Side-chain swaps in a minibinder against a B3/B4 domain protein

The target is a B3/B4 tRNA-binding domain-containing protein from Bacillaceae.

Target sequence: MIHIKADEQLFAQAGDVKFGIIHYEGMEAGNIPSMLVGRLQLYIEQLHTELQMKEWADYPGITAWRKIFKKTGADPSKYRPSAEALYRRIKKEPSAPTGNSSIALNNFFSLQYKIPLGIYDVKAIKGDVHIKIGSETDRYEGLNGRTNTLNRIIGTFDEEGVFGSPYVDSVRTSIQDDTKDALQVVYFHHDHSIEQAGKMLEAISKMFIQVHGGDSSIYLVSHENQKIDI

Starting binder sequence: MKVVEILYSLFPDKLEKVLELFRKAYEKVKDIEDKEERYFQFFMYVVDRLEDIFDEEELEEVYDIIWKGYEEALEELENE

Predicted complex (target, then binder):
């Protein structure tokens, strides 16, 4: 059993954010079905074309997490939210997300819903999870190939430290080819109601399970519901 | 303005390009009524295009300069 909580102080600084939690059990990584690969590539090509004719102001959801970084006191020029980073890469070149099937789908959901998502190997998480604003001593090796610091940025923490963020996820809890149990975090912002968040989580989990098998459990951490047990 | 003085001191050969970028950013955001949104969108427009002006080694310092100075820059442009 993993206890997951967010602090009252997090909501006081960041405002009406919510954290969708999906716990997958008994998953099997595999090849993404060829029809899905084709659909993902078509989606990315269409998005690339659209982005040539639009401004970032036309996508307020994509930059919303920069505003949240600013609210928590981080320099938003140094920390690009992961969903925005994906969009900007696609604007430059329309290549599909790479990685194993669970990572590829996680990135697709981030593109589709315009918000950060992280997915983590439950075996690598040590003890309970705390969603909080980091400090200058919260350093970790990120999937971006760098040592990162979550100073004044929201992240997910276990007893060993930072393992995830709407910025960059850690190497330490990254999905492996033999991962059977995963924790997925969906980073909602103020424009998402509880009802919308619930519907999005159901859609995400259903598609993920269709590809990987196993079972899922859905939870929401919010200002009104700061603690869950998975 | 202080942001211009700092940029002139550290990057005099790139100052004119940054000033043109400030003007372009202003033209994009000037009709946004909400002040917080206008200032945020100005900041984003500038930051997103700094890599067209500055080398990778310079960008971390320039990001900090812009973060600390963008409000002054936009305020000056609004008062012209």
């Amino acid at each position: 059993m993993i206890h997951i909580k967010a602090d009252e102080q997090l909501f006081a600084q960041a405002g009406d954010v919510k954290f969708g939690i999906i716990h997958y059990e008994g998953m099997e990584a595999g090849n993404i079905p060829s029809m899905l690969v084709g659909r993902l590539q078509l989606y990315i090509e269409q998005l690339h074309t659209e982005l040539q004719m639009k401004e970032w102001a036309d996508y307020p959801g994509i930059t919303a997490w920069r505003k949240i970084f600013k609210k928590t006191g981080a320099d938003p020029s140094k920390y690009r939210p992961s969903a925005e980073a994906l969009y900007r890469r696609i604007k430059k070149e329309p290549s599909a997300p790479t990685g194993n099937s669970s990572i590829a789908l996680n990135n697709f959901f981030s593109l589709q819903y315009k918000i950060p998502l992280g997915i983590y190997d439950v075996k690598a998480i040590k003890g309970d999870v705390h969603i909080k604003i980091g400090s200058e001593t919260d350093r970790y090796e990120g999937l971006n190939g760098r040592t990162n610091t979550l100073n004044r940025i929201i992240g997910t923490f276990d007893e060993e430290g930072v393992f995830g963020s709407p910025y960059v996820d850690s190497v330490r809890t990254s999905i492996q080819d033999d991962t059977k149990d995963a924790l997925q975090v969906v980073y909602f912002h103020h424009d998402h109601s509880i009802e919308q968040a619930g519907k999005m989580l159901e859609a995400i989990s259903k598609m993920f399970i269709q590809v990987h098998g196993g079972d899922s459990s859905i939870y929401l951490v919010s200002h009104e519901n700061q603690k869950i047990d998975i | 303005m202080k942001v211009v003085e700092i940029l002139y001191s550290l990057f005099p050969d790139k100052l004119e390009k940054v000033l043109e970028l400030f003007r372009k950013a202003y033209e994009k955001v000037k009709d946004i009524e909400d002040k917080e949104e206008r200032y945020f969108q100005f900041f984003m427009y500038v930051v997103d295009r700094l890599e067209d002006i500055f080398d990778e080694e310079e960008l971390e310092e320039v990001y900090d300069i812009i973060w600390k100075g963008y409000e002054e820059a936009l305020e000056e442009l609004e008062n012209e």

All structures and binding effects described here are computed predictions, not measurements.

The first mutant carries M44F, in helix 3 of the binder, and performs about as well as the starting design in silico. Methionine lies against target R66, while phenylalanine reaches both R66 and P76. Binder W67 gains target A74, but binder F43 loses target P76, so the gains and losses may cancel. The starting design remains the current lead.

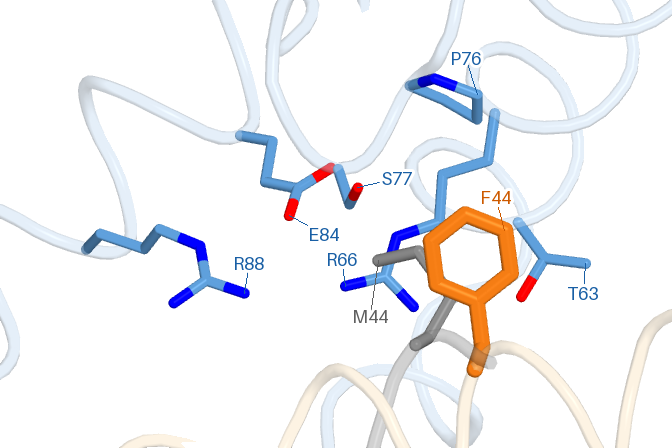
Binder swap M44F, with the old side chain in gray, the new one in orange and target residues, including R66 and P76, in blue. Each close-up shows one of several predicted models, with close polar atoms joined by dashes; the discussion ignores those that don't recur across predictions.

The triple swap M44Q/D48W/W67Y is disfavored by the calculation. In the lead, binder D48 forms salt bridges with target R66 and R88, and binder W67, in helix 4, rests on target K70, D75 and P76. The mutant has no reliable modelled position on the target. Losing the acid or shrinking the ring could matter, but no single swap can be blamed.

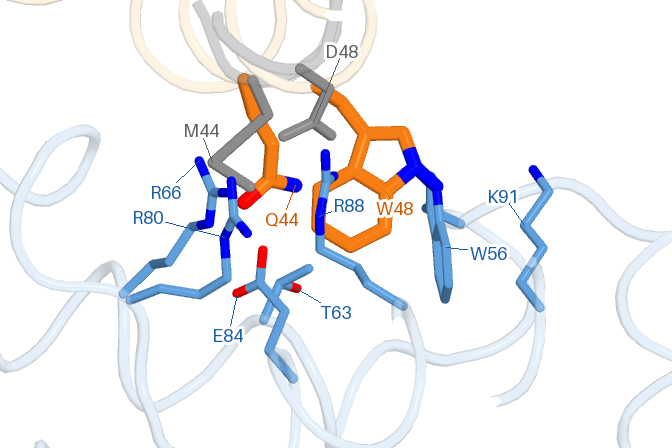
D48W and M44Q, with target residues including W56, R66, E84 and R88.

V47I, in helix 3, underperforms in silico. Valine sits against target S77, and with isoleucine the binder can no longer be placed with confidence. The swap adds only a methylene group, which suggests there is little spare room here.

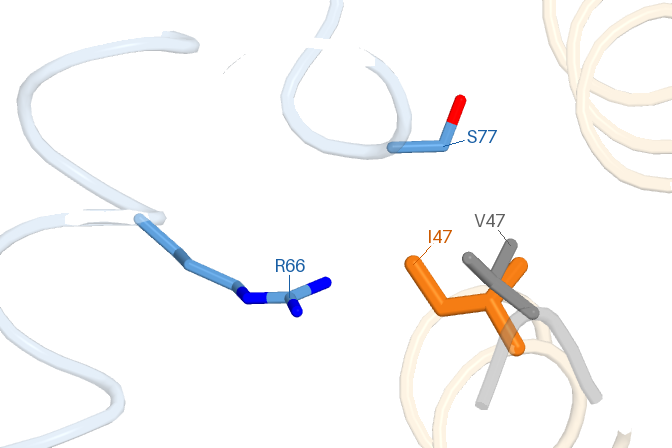
V47I beside target R66 and S77.

M44F/E60D/Y70W is expected to enhance affinity and becomes the current lead. Binder F44 again spans target R66 and P76 and binder W67 gains target A74, but this time binder F43 keeps its contact. In helix 4, position 60 only grazes target K78 with either acid, and tryptophan takes over from tyrosine against target K70. A broader ring may cover that lysine better, but neither helix 4 swap is isolated here, and M44F alone made no clear difference.

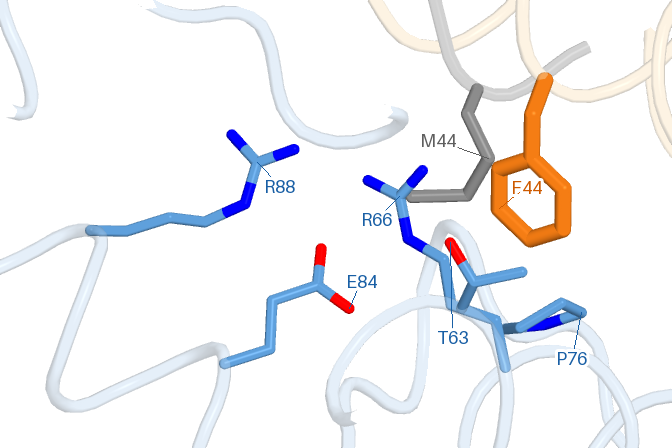
The M44F swap of the triple mutant, with target T63, R66, P76, E84 and R88.

The calculation favors V47S, which is carried forward. Where valine simply touched target S77, serine makes a hydrogen bond to it. Taken with the isoleucine result, this suggests that a small polar side chain suits the spot better than added hydrocarbon.

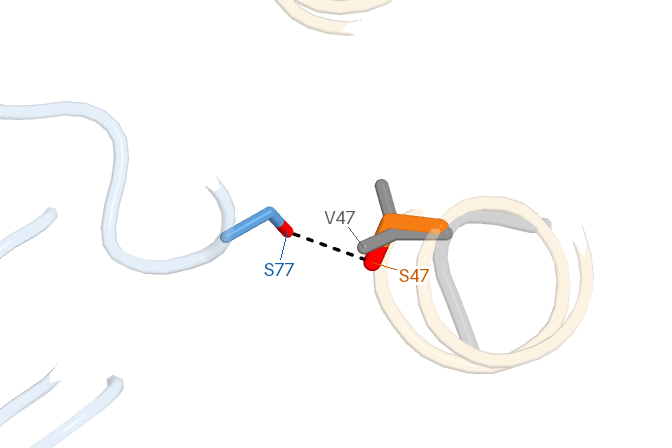
V47S next to target S77.

W67K is expected to reduce affinity sharply. The lead's tryptophan lies across target K70, A74, D75 and P76, where a helix runs into a loop, and the mutant finds no dependable binding arrangement. Lysine lacks the broad, flat surface this patch seems to need, and it may also be repelled by target K70.

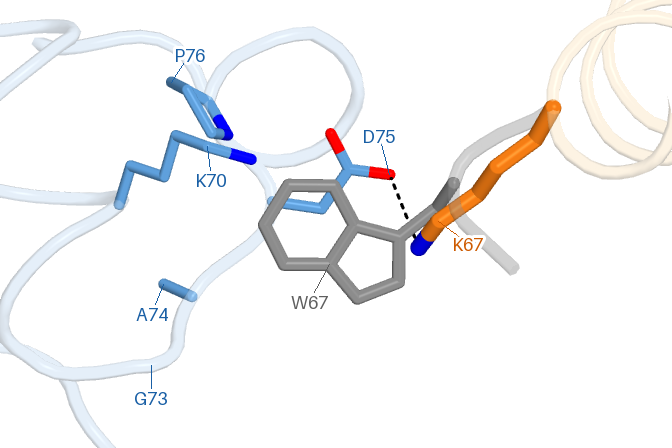
W67K with target K70, G73, A74, D75 and P76.

With F44M/S47T/D60E, predicted affinity is essentially unchanged, and the lead stays. Binder M44 touches target A57, T63 and R66 in place of the ring's R66 and P76. Binder T47 meets target S77 without the hydrogen bond, and binder E60 leans on target K78 without the salt bridge that D60 makes in the current lead. Either these differences are minor or they offset one another.

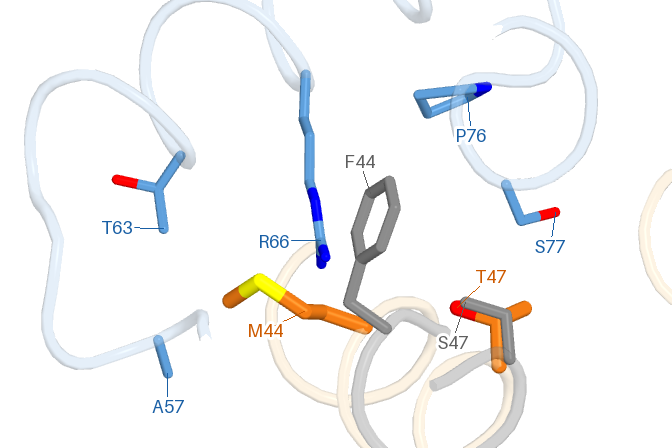
F44M and S47T among target A57, T63, R66, P76 and S77.

D48Y, in helix 3, is strongly disfavored by the calculation. The aspartate rests against target W56 and pairs with target R66 and R88, despite the like charge of target E84 nearby. With tyrosine, no trustworthy complex emerges. A bulky neutral ring probably cannot replace a compact acid beside these arginines, a reading that also fits the earlier mutant containing D48W.

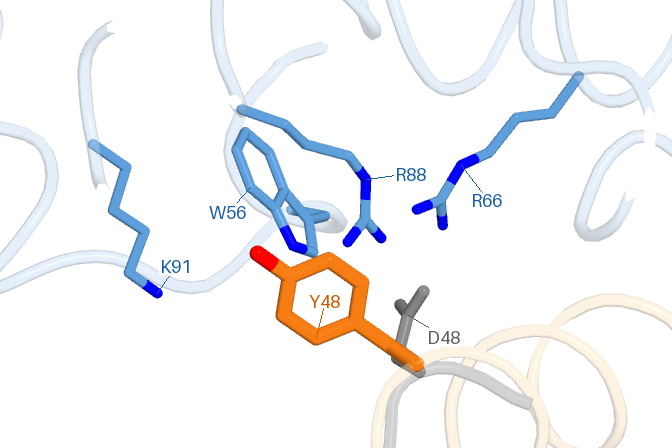
D48Y overlaid on the earlier design's pose, with target W56, R66, R88 and K91.

F43L, also in helix 3, outperforms the current lead in silico and is kept. Phenylalanine contacted target P76, whereas leucine settles against target K70, and the hydrogen bond from binder S47 to target S77 disappears. Leucine may fit well along the hydrocarbon stem of the lysine. A design can evidently improve in the model while giving up a hydrogen bond.

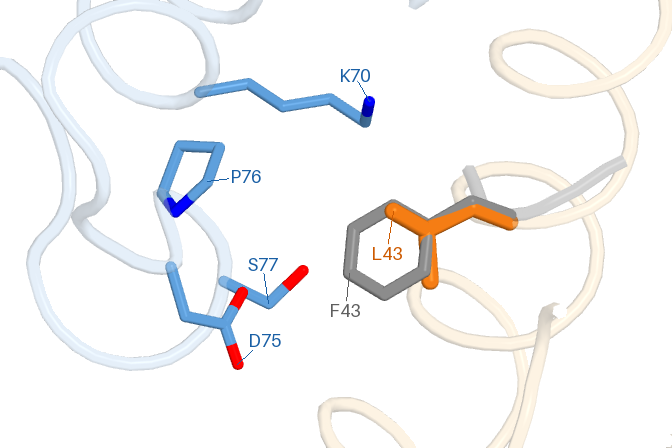
F43L near target K70, D75, P76 and S77.

Y39E is favored by the calculation and joins the lead. Neither residue at this helix 3 position keeps a steady contact with the target, although binder D60 gains packing against target K78. Extra negative charge might complement a site rich in lysine and arginine, but direct contacts do not explain the result.

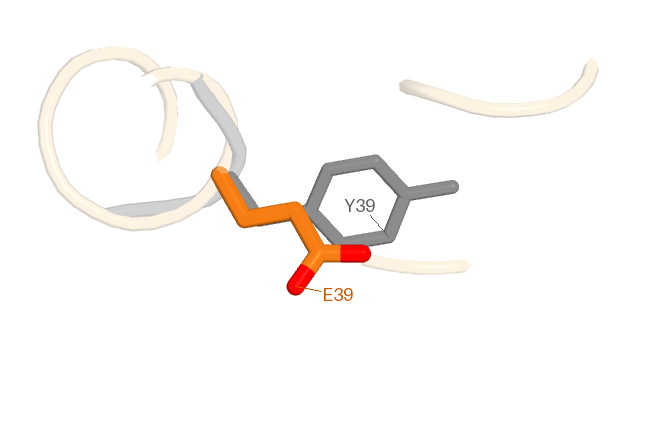
Y39E on the binder, with no target residue close enough to draw.

Y63D, in helix 4, underperforms by a wide margin in silico. Tyrosine lies against target S77 and K78 and hydrogen bonds to target R80, while aspartate retains only K78. The salt bridge from binder E51 to target R88 also goes, as does the packing of binder D60 against target K78. Even among basic neighbors, a short acid apparently cannot replace the ring's surface and the reach of its hydroxyl.

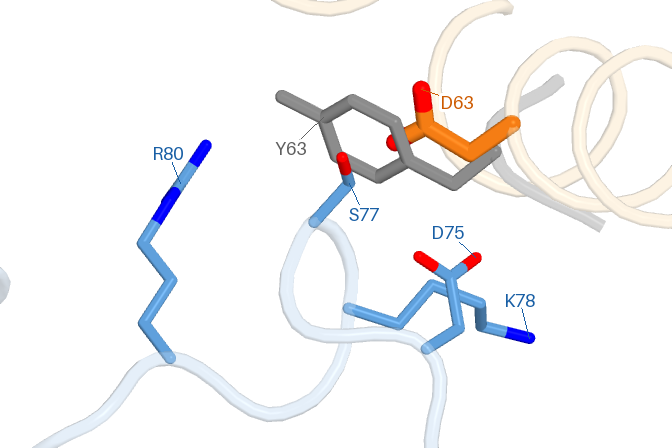
Y63D with target D75, S77, K78 and R80.

The calculation is indifferent to R49H, in helix 3, so the lead keeps its arginine. The salt bridge to target E55 dwindles to a glancing touch, binder F44 loses target R66, and binder D60 loses its packing with target K78. A new salt bridge between binder E51 and target R80 may compensate.

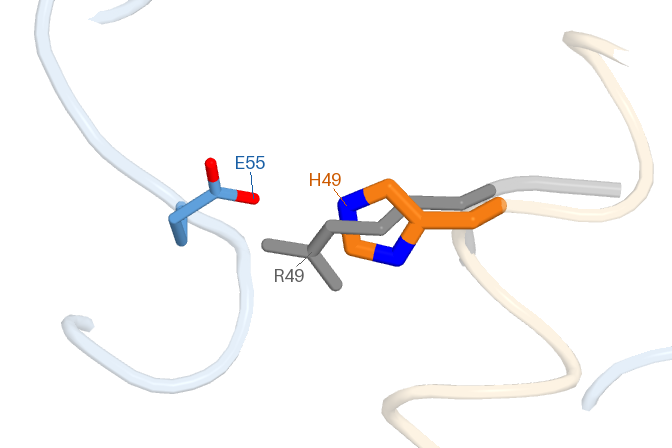
R49H beside target E55.

A large drop in affinity is expected from E37M. The glutamate, in helix 3, pairs with target K67. With methionine, the binder is modelled in a different pose, where the new side chain meets target F108, F109, Y113, A203, I204 and M207. These hydrophobic contacts belong to another binding arrangement and should not be read as additions to the old one. The salt bridge probably helps hold the binder at its original site.

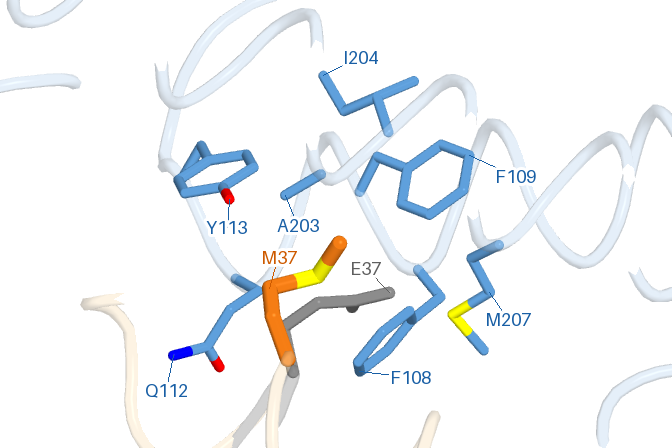
E37M, with the old binder overlaid on the new pose, near target residues including F108, F109, Y113 and M207.

F44D is heavily disfavored by the calculation. Phenylalanine covers target R66 and P76, and with aspartate the binder's placement becomes uncertain. An acid near an arginine can look attractive, but the similar results for methionine and phenylalanine suggest that this position's job is nonpolar packing.

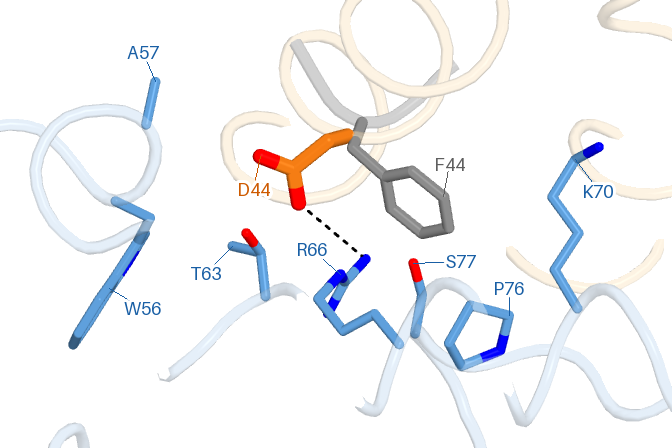
F44D among target residues including W56, T63, R66 and P76.

D60E on its own leaves predicted affinity about where it was, and D60 stays. Glutamate still lies against target K78 but lacks the aspartate's salt bridge, so that bridge seems to add little. This hints that Y70W mattered in the earlier M44F/E60D/Y70W mutant, although it does not isolate that swap.

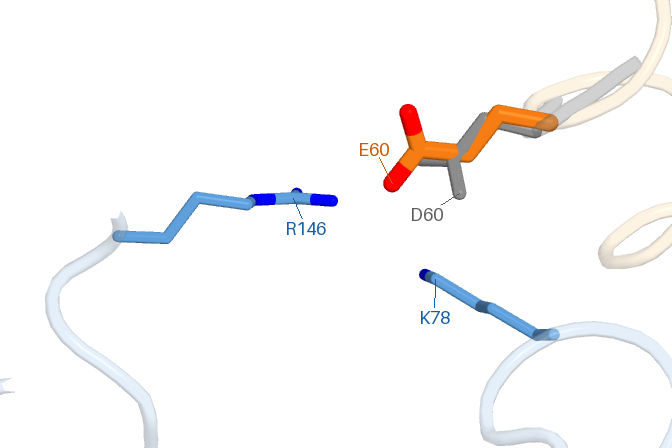
D60E with target K78 and R146.

L43Q is expected to reduce affinity. Glutamine trades leucine's packing against target K70 for a hydrogen bond to it. Meanwhile, binder F44 shifts from target P76 to W56, and the salt bridges from binder D48 to target R66 and from binder E51 to target R88 are lost. The new bond apparently does not repay the disturbance along helix 3.

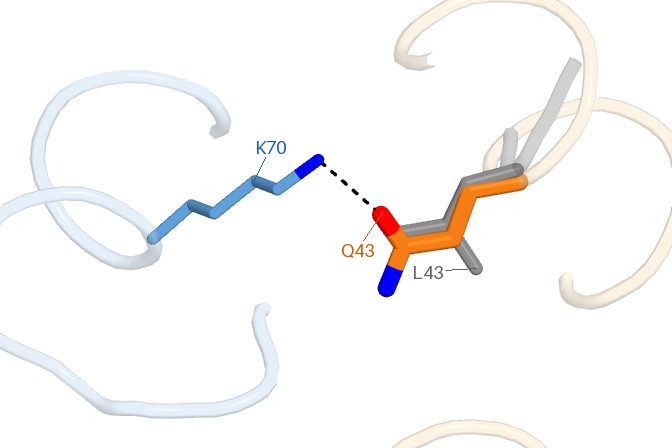
L43Q next to target K70.

F40D, in helix 3, roughly matches the current lead in silico and is not adopted. Phenylalanine rests on target T63, R66 and K67, while aspartate touches target K67 and K70 and forms a salt bridge with the latter. Binder F44 leaves target P76 and picks up T63 and K67, binder S47 regains its hydrogen bond to target S77, and binder D60 loses packing with target K78. The new charge pair and the shift of F44 may together make up for the missing ring.

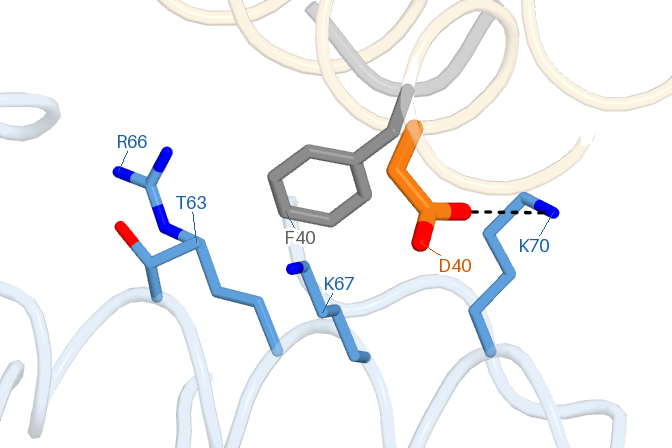
F40D with target T63, R66, K67 and K70.

F40L underperforms badly in silico. Leucine contacts target K67 and K70 and gives up T63 and R66. The hydrogen bond from binder S47 to target S77 returns, but binder E37 loses its salt bridge to target K67. Loss of the ring cannot be the whole reason, since aspartate was tolerated. More likely, leucine supplies neither the ring's coverage nor a compensating charge.

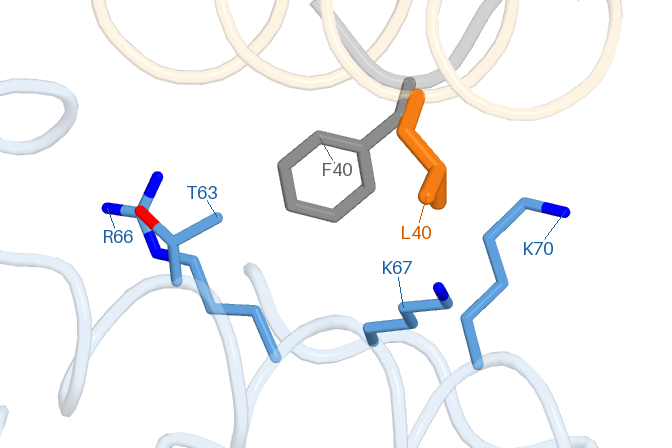
F40L with target T63, R66, K67 and K70.

The best design overall carries Y39E/F43L/M44F/V47S/E60D/Y70W. It far outperforms the starting binder in silico, and its interface is predicted with confidence.

Final binder sequence: MKVVEILYSLFPDKLEKVLELFRKAYEKVKDIEDKEEREFQFLFYVSDRLEDIFDEEELDEVYDIIWKGWEEALEELENE

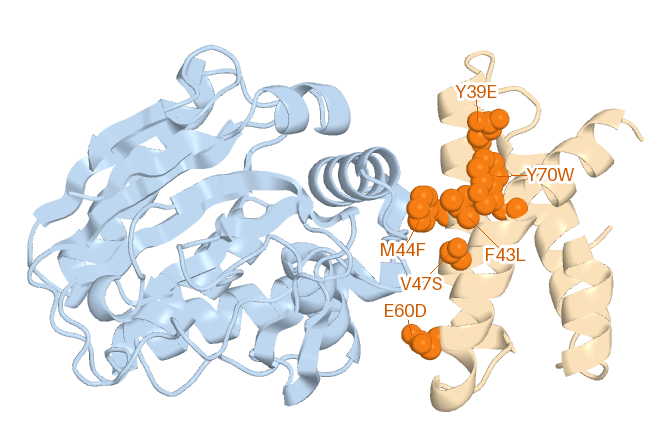
The whole final complex, with the target in pale blue, the binder in pale orange and side chains that differ from the start as orange spheres.

Against this target, the predictions favor a binder whose helices 3 and 4 meet a largely basic surface with well-placed acids and broad nonpolar side chains. The acids to keep are binder E37, paired with target K67, and binder D48, paired with target R66 and R88. Glutamate is also preferred to tyrosine at binder position 39, without any steady contact. On helix 4, the calculation favors large aromatics: binder Y63 against target S77, K78 and R80, and binder W67 across target K70 and the loop from A74 to P76. Binder W70 also rests on target K70, though its separate contribution is untested.

On helix 3, the predicted preferences are leucine at 43, phenylalanine or methionine at 44, and a small residue such as serine at 47, even though its hydrogen bond is absent from the final model. Binder position 40 accepts phenylalanine or a salt-bridging aspartate, while histidine at 49 and glutamate at 60 make little computed difference.

The predictions argue against replacing the binder's acids at 37 and 48 with hydrophobic or aromatic residues, putting aspartate at 44 or 63 or lysine at 67, and trading packing at 43 for a hydrogen bond. They also warn against assuming that a conservative swap is safe, since both V47I and F40L are expected to reduce affinity.